The binder covers a largely helical face of bacteriophage antitermination protein Q from Salmonella enterica, where a hydrophobic strip runs between acidic side chains.

Target sequence: HTYMNHMLICEYLWLQMHDRLRASRKRITDDMTGNLIALAGIMTWNAGQLMSGKENAEIFAPSYAAQEIGVSDKAWWKSYKKHWKFMYDKCAELDLNALEKLMKKI

Starting minibinder, 75 residues: SPTEEELQEELRELMYVLFIAIALIFEAIIAIKNSDDDDDIKKLKKMLKKYRKQLKALKKDIKKVFKQIKKIESQ

The predicted pose of the binder on its target:
């Protein structure tokens, strides 16, 4: 019942993705919004699992993420894999910023 | 007709419920993987099918709300 931090991350990922799409000046279809928000949710779940500190925390593999959001393998390979990578990099940016602050304290 | 603020709040609420569905899907997948009881696995597969249907319905609701937001922002 304590998914508040997950929801902050999920909203952040969607807003970053949405801004990226608007900057590209590509049309954002209605199907893309549903799929990308679902993809952000899956990435948020993975981030939460990895941040939990639990040994052997399990996460969605990319192939399972494609399956769960309901896009074809072709659409995944051509488009959604890049969006997954973008969201992953945004999560890694958050961790890297925390690491940089720790390194400065040495 | 709802305001943009009301639609943004509805979108956030749908994203929350969608995230819950994703968590339930993942937990059901893991429970199936770890179970050695055929009756338990059958029940878990029914739950997983239900959660996947809910995810699809939530994606449709999110699409509708986002479309309404885009319409207001274009005015």
């Amino acid at each position: 019942h304590t998914y508040m931090n997950h929801m902050l991350i999920c909203e952040y990922l969607w807003l970053q993705m949405h801004d990226r799409l608007r900057a590209s000046r590509k049309r954002i279809t209605d199907d893309m919004t549903g799929n990308l928000i679902a993809l952000a949710g899956i990435m948020t779940w993975n981030a939460g699992q990895l941040m939990s500190g639990k040994e052997n925390a399990e996460i969605f593999a990319p192939s399972y993420a494609a399956q769960e959001i309901g896009v074809s393998d072709k659409a995944w390979w051509k488009s959604y894999k890049k969006h997954w990578k973008f969201m992953y990099d945004k999560c890694a940016e958050l961790d890297l910023n925390a690491l940089e602050k720790l390194m400065k304290k040495i | 007709s709802p305001t943009e603020e009301e639609l943004q709040e509805e979108l956030r609420e749908l994203m929350y419920v969608l995230f819950i569905a994703i968590a339930l899907i993942f937990e059901a997948i893991i429970a199936i993987k770890n179970s050695d009881d055929d009756d338990d696995i059958k029940k878990l597969k029914k739950m997983l099918k239900k959660y996947r249907k809910q995810l699809k319905a939530l994606k449709k609701d999110i699409k509708k709300v986002f479309k309404q937001i885009k319409k207001i922002e274009s005015q």

The binder's first helix lays Met15, Phe19, Ile22 and Phe26 along the strip, from target Trp14 and Ile37, across Gly41, to Trp45 and Phe60. Its second helix sets Phe66 against target His18 and offers basic residues to target Asp30, Asp31 and Glu68. All structures and binding outcomes here are computed, not measured. Each candidate carries mutations in the baseline, the best binder so far, which is initially the starting design.

## Candidate 1

Glutamine in place of Leu55, leucine in place of Ile62 and arginine in place of Glu73 make the modelled interaction much weaker. Position 62 still meets target Ile37, and the other two remain peripheral. On the first helix, binder Ile22 loses target Phe60, while binder Phe26 trades target Glu58 and Ile59 for Ile42. These modest shifts do not clearly explain so large a drop.

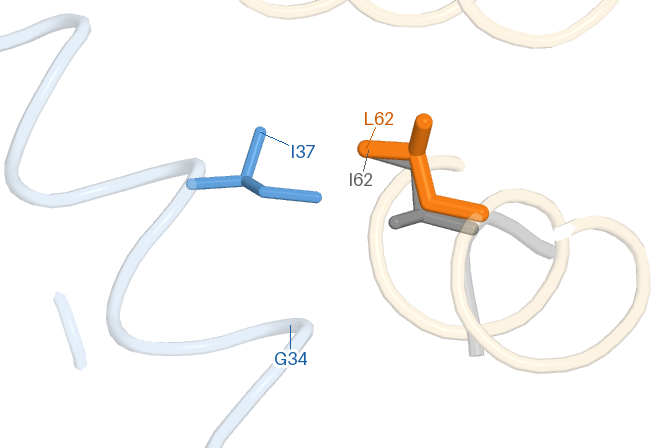
Leucine in place of Ile62 near target Gly34 and Ile37, with the old side chain gray, the new one orange and target residues blue. Dashes in these pictures mark polar contacts in a single prediction; some don't hold up in repeat predictions, and the text doesn't count them.

## Candidate 2

With isoleucine in place of Met15, phenylalanine in place of Tyr16 and valine in place of Ile62, the design is expected to be a stronger binder. Ile15 keeps target Cys10, Glu11, Trp14 and Ile37. Phe16 adds target Glu11 to Met7, and Val62 reaches target Thr33 and Gly34 as well as Ile37. Binder Arg12 also gains a salt bridge to target Glu11. Compact side chains may let the helices settle closer, though no single mutation can be credited. All three enter the baseline.

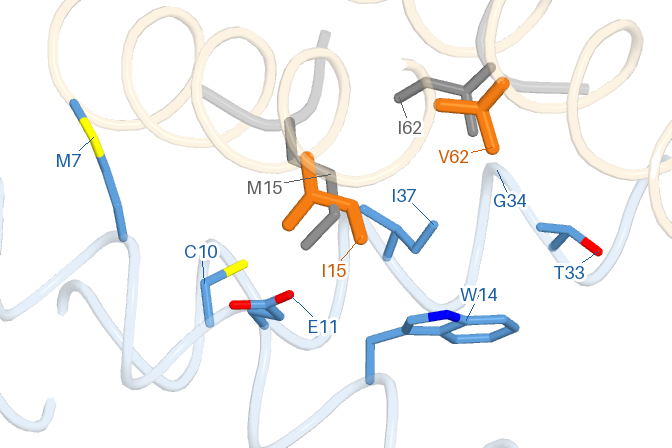
Isoleucine in place of Met15 and valine in place of Ile62, with target Cys10, Glu11, Trp14, Thr33, Gly34 and Ile37.

## Candidate 3

Glutamine in place of Ile15, tyrosine in place of Leu18 and aspartate in place of Lys33 give a candidate far inferior by the score. It has no reliable placement on the target. Plausibly, glutamine is too polar beside target Trp14, tyrosine crowds target Ile37 and Ala38, and aspartate repels target Glu58, the lysine's former partner.

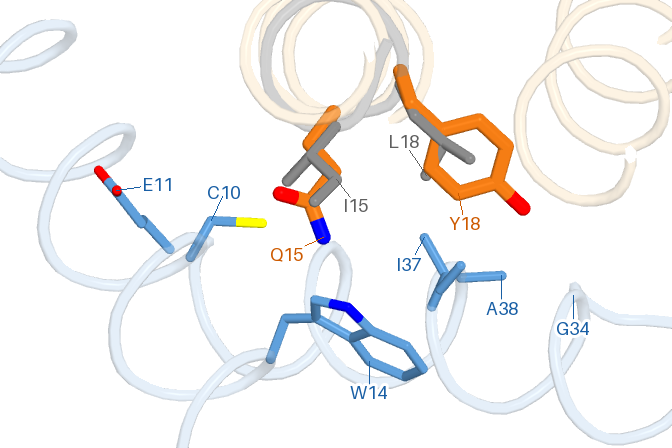
Glutamine in place of Ile15 and tyrosine in place of Leu18, with target Cys10, Trp14, Ile37 and Ala38.

## Candidate 4

With tryptophan in place of Leu11 and glutamate in place of Arg52, the modelled interaction gets much weaker, and its geometry becomes uncertain. Leu11 only grazes target Trp14 and Ile37, and a large ring may not fit there. Arg52 pairs with target Glu68, so reversing its charge probably creates repulsion.

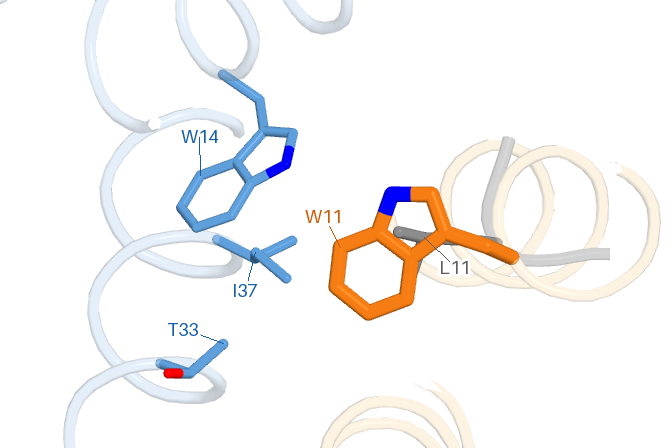
Tryptophan in place of Leu11, beside target Trp14, Thr33 and Ile37.

## Candidate 5

A design with isoleucine in place of Phe16, valine in place of Ile20 and lysine in place of Ile30 is expected to be a much weaker binder. Position 16 keeps target Met7 but loses Glu11, and position 20 lets go of target Tyr3 and Met7. Lys30 merely brushes target Glu58, whereas isoleucine rests against Glu58 and Phe60. Thinner packing along the first helix is the likely cost.

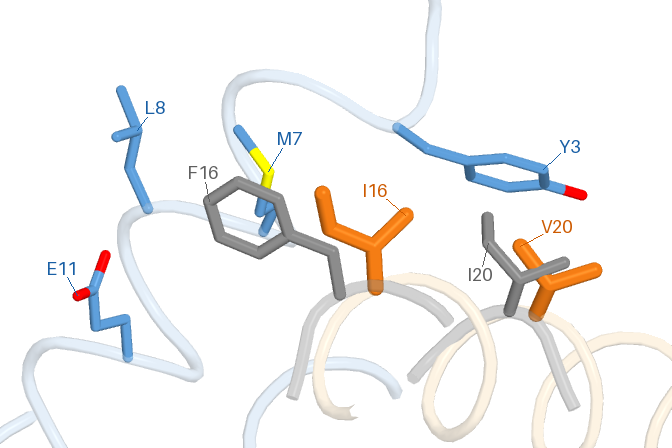
Isoleucine in place of Phe16 and valine in place of Ile20, with target Tyr3, Met7 and Glu11.

## Candidate 6

Leucine in place of Ile15, methionine in place of Leu18 and threonine in place of Ala23 leave the design far inferior by the score. Met18 retains target Ile37 and Ala38, but Leu15 loses Ile37. Binder positions 20 and 23 both lose target Tyr3, suggesting that small changes of shape can unsettle the fit.

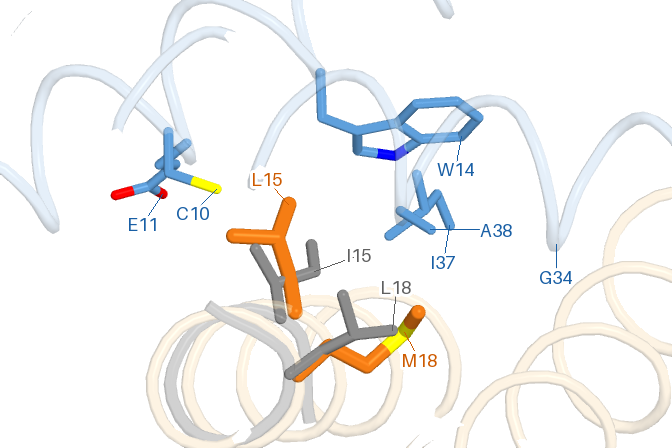
Leucine in place of Ile15 and methionine in place of Leu18, near target Trp14, Ile37 and Ala38.

## Candidate 7

Putting leucine in place of Arg52 and proline in place of Lys59 makes the modelled interaction much weaker. No dependable complex emerges. Leucine cannot form the salt bridge to target Glu68, and proline cannot supply lysine's hydrogen bonds to target Asn35 and the Ile69 backbone. Proline may also distort the second helix.

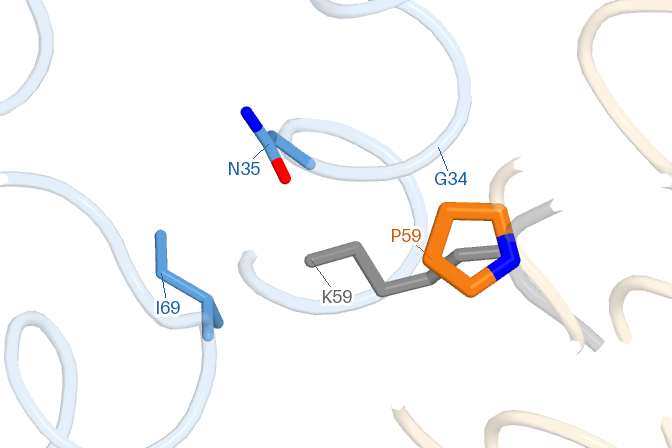
Proline in place of Lys59, overlaid on the baseline pose with target Gly34, Asn35 and Ile69.

## Candidate 8

This candidate has tyrosine in place of Phe16, leucine in place of Arg52 and arginine in place of Lys70, and is far inferior by the score. Its position on the target is unresolved. The starting design accommodates Tyr16 against target Met7, so suspicion falls more on losing the bridge to target Glu68, or on disturbing Lys70's bonds to target Asp30 and the Ile28 backbone.

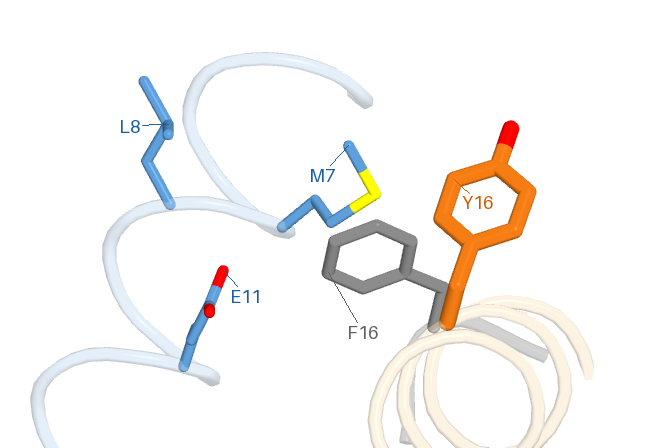
Tyrosine in place of Phe16, beside target Met7, Leu8 and Glu11.

## Candidate 9

Glutamate in place of Phe19, arginine in place of Ile22 and isoleucine in place of Phe66 are expected to give a much weaker binder. No convincing arrangement is found. In the baseline, Phe19 nests among target Tyr3, His6, Cys10, Gly41, Thr44 and Trp45, and Ile22 meets target Ile42. Burying charges there is probably costly, and the ring against target Trp14 and His18 goes too.

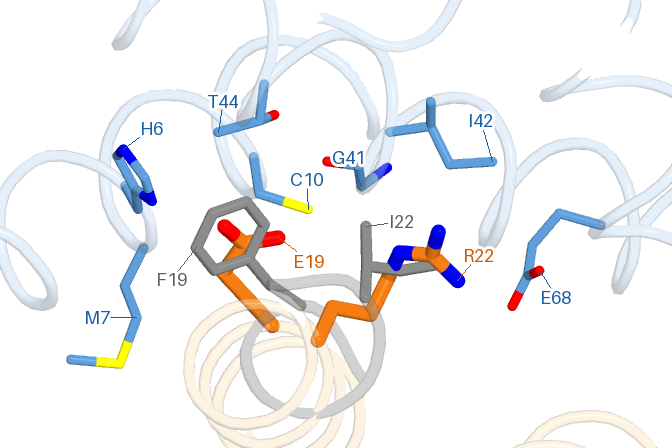
Glutamate in place of Phe19 and arginine in place of Ile22, with target His6, Cys10, Gly41, Ile42 and Thr44.

## Candidate 10

With arginine in place of Leu18, tyrosine in place of Phe26 and leucine in place of Lys67, the modelled interaction gets far weaker. The new contacts cannot be assigned. Arginine would bring charge to target Ile37 and Ala38, tyrosine would add a hydroxyl near target Ile42, Trp45 and Phe60, and leucine removes a positive charge beside target Asp30. Any of these could contribute.

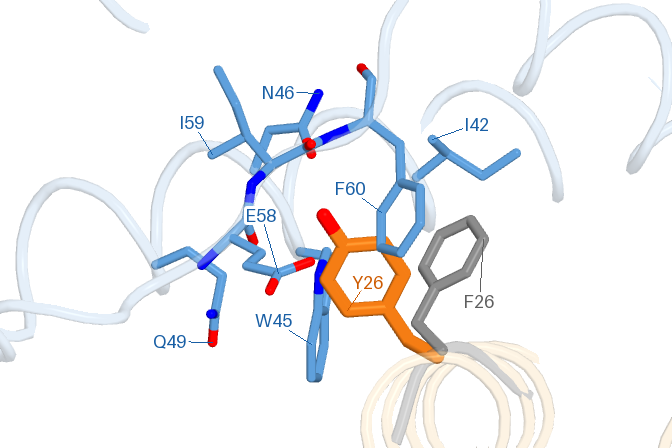
Tyrosine in place of Phe26, overlaid on the baseline pose with target Ile42, Trp45 and Phe60.

## Candidate 11

The combination of isoleucine in place of Phe16, lysine in place of Glu27 and arginine in place of Leu55 is far inferior by the score. It yields no trustworthy bound structure. Glu27 hydrogen-bonds to target Tyr3 and lies against Trp45, a role lysine may fill poorly, while Leu55 only skims target Glu68. Isoleucine at 16, shared with candidate 5, may cover less of the target than a ring.

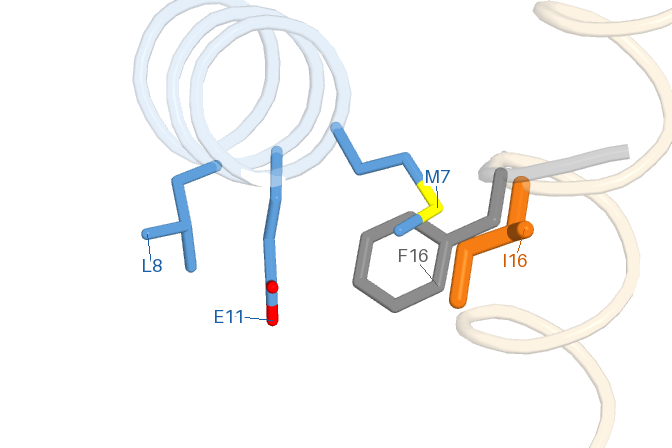
Isoleucine in place of Phe16, near target Met7, Leu8 and Glu11.

## Candidate 12

Valine in place of Leu18 and isoleucine in place of Lys70 make the modelled interaction weaker. Val18 still touches target Ile37 and Ala38. Ile70, however, gives up the salt bridge to target Asp30 and the hydrogen bond to the target Ile28 backbone, which seems the likelier cause.

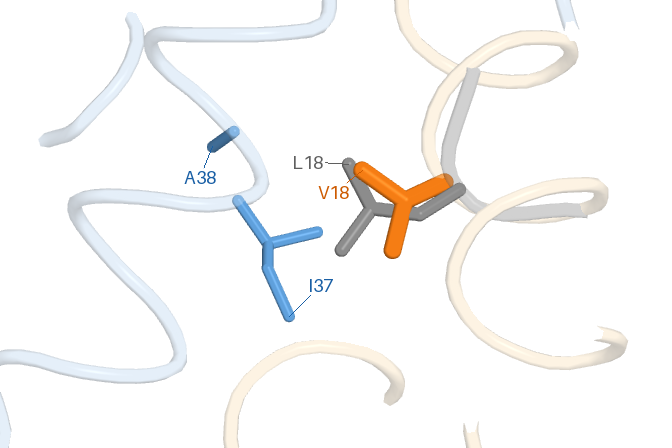
Valine in place of Leu18, beside target Ile37 and Ala38.

## Candidate 13

With alanine in place of Ile22, methionine in place of Lys67 and glutamine in place of Lys70, the design is expected to be a much weaker binder. Its docking is uncertain. Alanine is probably too short to reach target Ile42, and losing both lysines removes positive charge from around target Asp30.

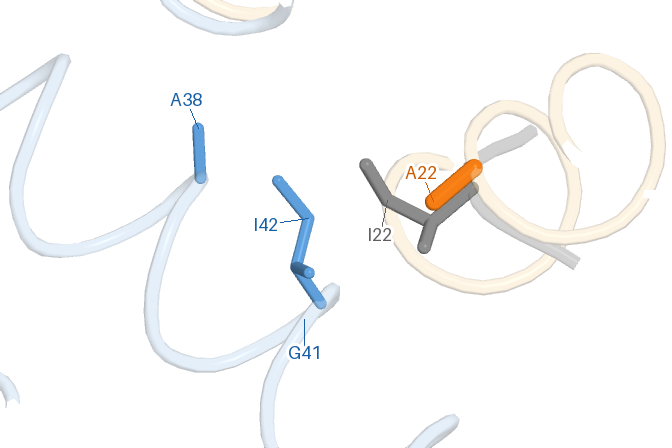
Alanine in place of Ile22, with target Ala38, Gly41 and Ile42.

## Candidate 14

Glutamine in place of Glu27, arginine in place of Lys33 and valine in place of Phe66 prove far inferior by the score. Gln27 preserves the contacts with target Tyr3 and Trp45, but Arg33 drops the salt bridge to target Glu58. Val66 keeps only target Thr33, losing Trp14, His18 and Ile28. Both ends of the interface appear to loosen.

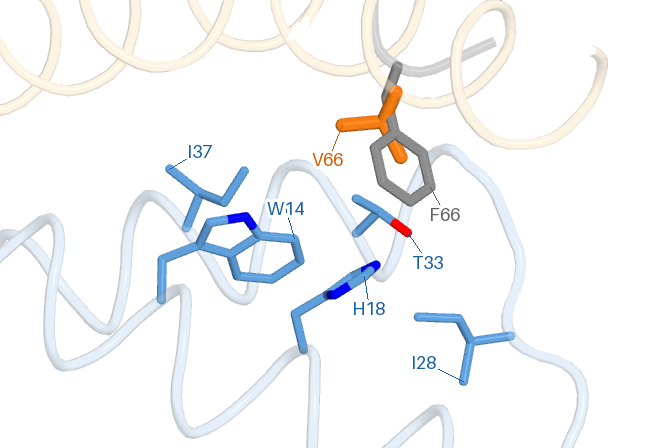
Valine in place of Phe66, among target Trp14, His18, Ile28 and Thr33.

## Candidate 15

With aspartate in place of Lys59 and tryptophan in place of Lys70, the modelled interaction becomes much weaker, and no binding mode is well defined. Both lysines donate hydrogen bonds to the target backbone, at Ile69 and Ile28 respectively. Aspartate cannot do this, and tryptophan cannot form a salt bridge with target Asp30, which may explain the result.

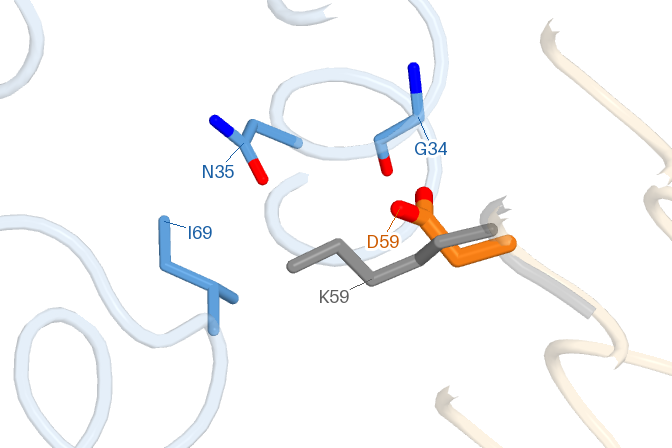
Aspartate in place of Lys59, overlaid on the baseline pose with target Gly34, Asn35 and Ile69.

## Candidate 16

Glutamine in place of Arg52 and tryptophan in place of Phe66 are expected to produce a much weaker binder. Gln52 exchanges the salt bridge with target Glu68 for a hydrogen bond and packing. Trp66 gains a hydrogen bond to target Thr33 but loses Ile28, and contacts along the first helix shift. Lost charge or added bulk may outweigh the new bonds.

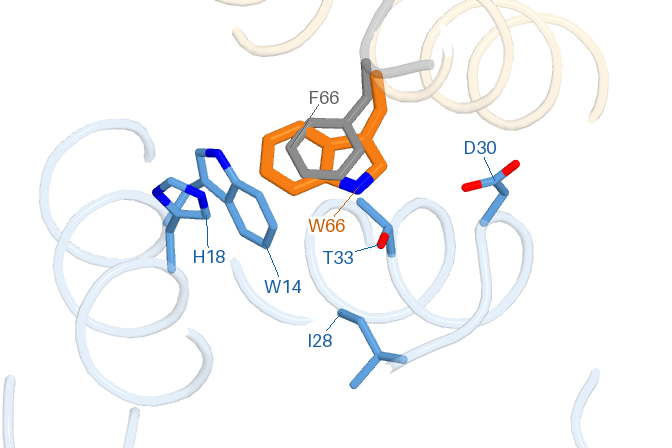
Tryptophan in place of Phe66, near target Trp14, His18, Ile28 and Thr33.

## Candidate 17

Isoleucine in place of Leu18 and tyrosine in place of Phe66 give a candidate superior by the score. Ile18 holds target Ile37 but loses Ala38. Tyr66 gives up target Trp14, stays against His18, Ile28 and Thr33, and adds a hydrogen bond to His18. A hydroxyl-bearing ring may suit this partly polar site, although its effect cannot be separated from that of Ile18. Both mutations join the baseline.

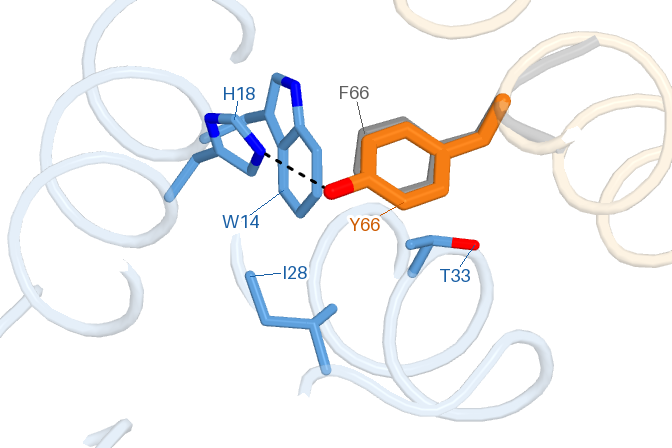
Tyrosine in place of Phe66, with target Trp14, His18, Ile28 and Thr33.

## Candidate 18

Tyrosine in place of Ile18, glutamine in place of Phe26 and leucine in place of Lys33 make the modelled interaction much weaker. The binder cannot be placed reliably. Tyrosine may crowd target Ile37, glutamine removes the aromatic surface facing target Trp45 and Phe60, and leucine cannot pair with target Glu58.

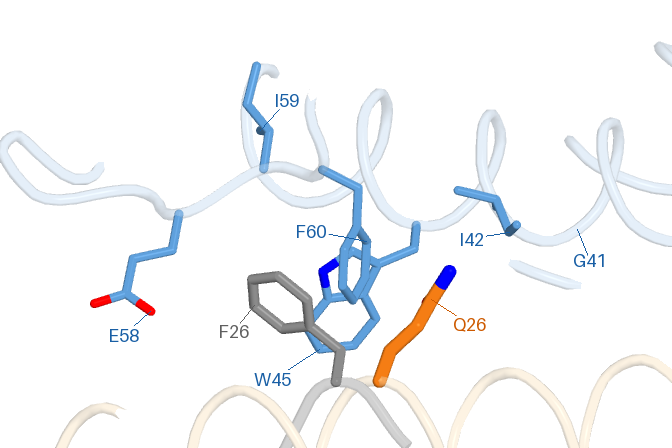
Glutamine in place of Phe26, beside target Ile42, Trp45 and Phe60.

## The resulting design

Candidate 17 is the best overall and is expected to be a much stronger binder than the starting design, with a confidently predicted interface. It carries Ile15, Phe16 and Val62 from candidate 2, together with Ile18 and Tyr66.

Final sequence: SPTEEELQEELRELIFVIFIAIALIFEAIIAIKNSDDDDDIKKLKKMLKKYRKQLKALKKDVKKVYKQIKKIESQ

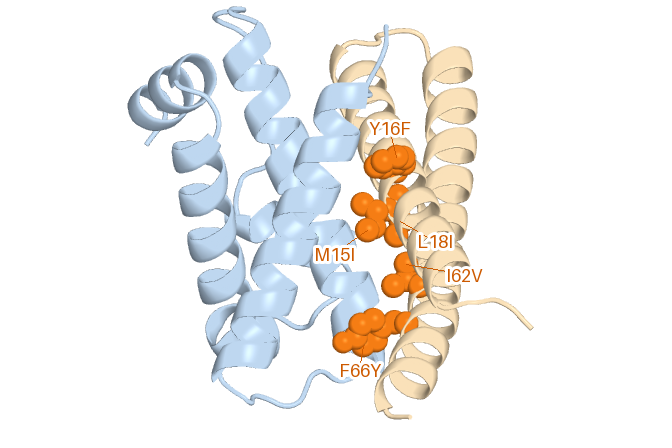
The whole final complex, with the target pale blue, the binder pale orange and side chains that differ from the start as orange spheres.

## What the target asks of a binder

The predictions favor a hydrophobic centre with closely matched shapes. Compact branched residues at binder positions 15, 18 and 62 surround target Ile37. Binder Phe19 and Ile22 cover target Gly41, whose lack of a side chain leaves them room, and binder Phe26 meets target Trp45 and Phe60. Binder Phe16, Ile20 and Ala23 cover the patch at target Tyr3 and Met7. At position 66, the favored residue is a tyrosine that can both pack and hydrogen-bond with target His18.

Around this centre, the predictions favor positive charge on the binder: Arg12 for target Glu11, Lys33 for Glu58, Arg52 for Glu68, Lys63 for Asp31, and Lys67 and Lys70 for Asp30. Binder Lys59 adds hydrogen bonds to target Asn35 and the Ile69 backbone, as binder Glu27 does to target Tyr3.

Because the mutations come in groups, each positional preference is an inference. Taken together, the predictions argue against charged or strongly polar residues in the centre, bulky residues at 18, small aliphatic residues or tryptophan at 66, proline within the second helix, and neutralizing or reversing the basic residues that face the target's acidic rim.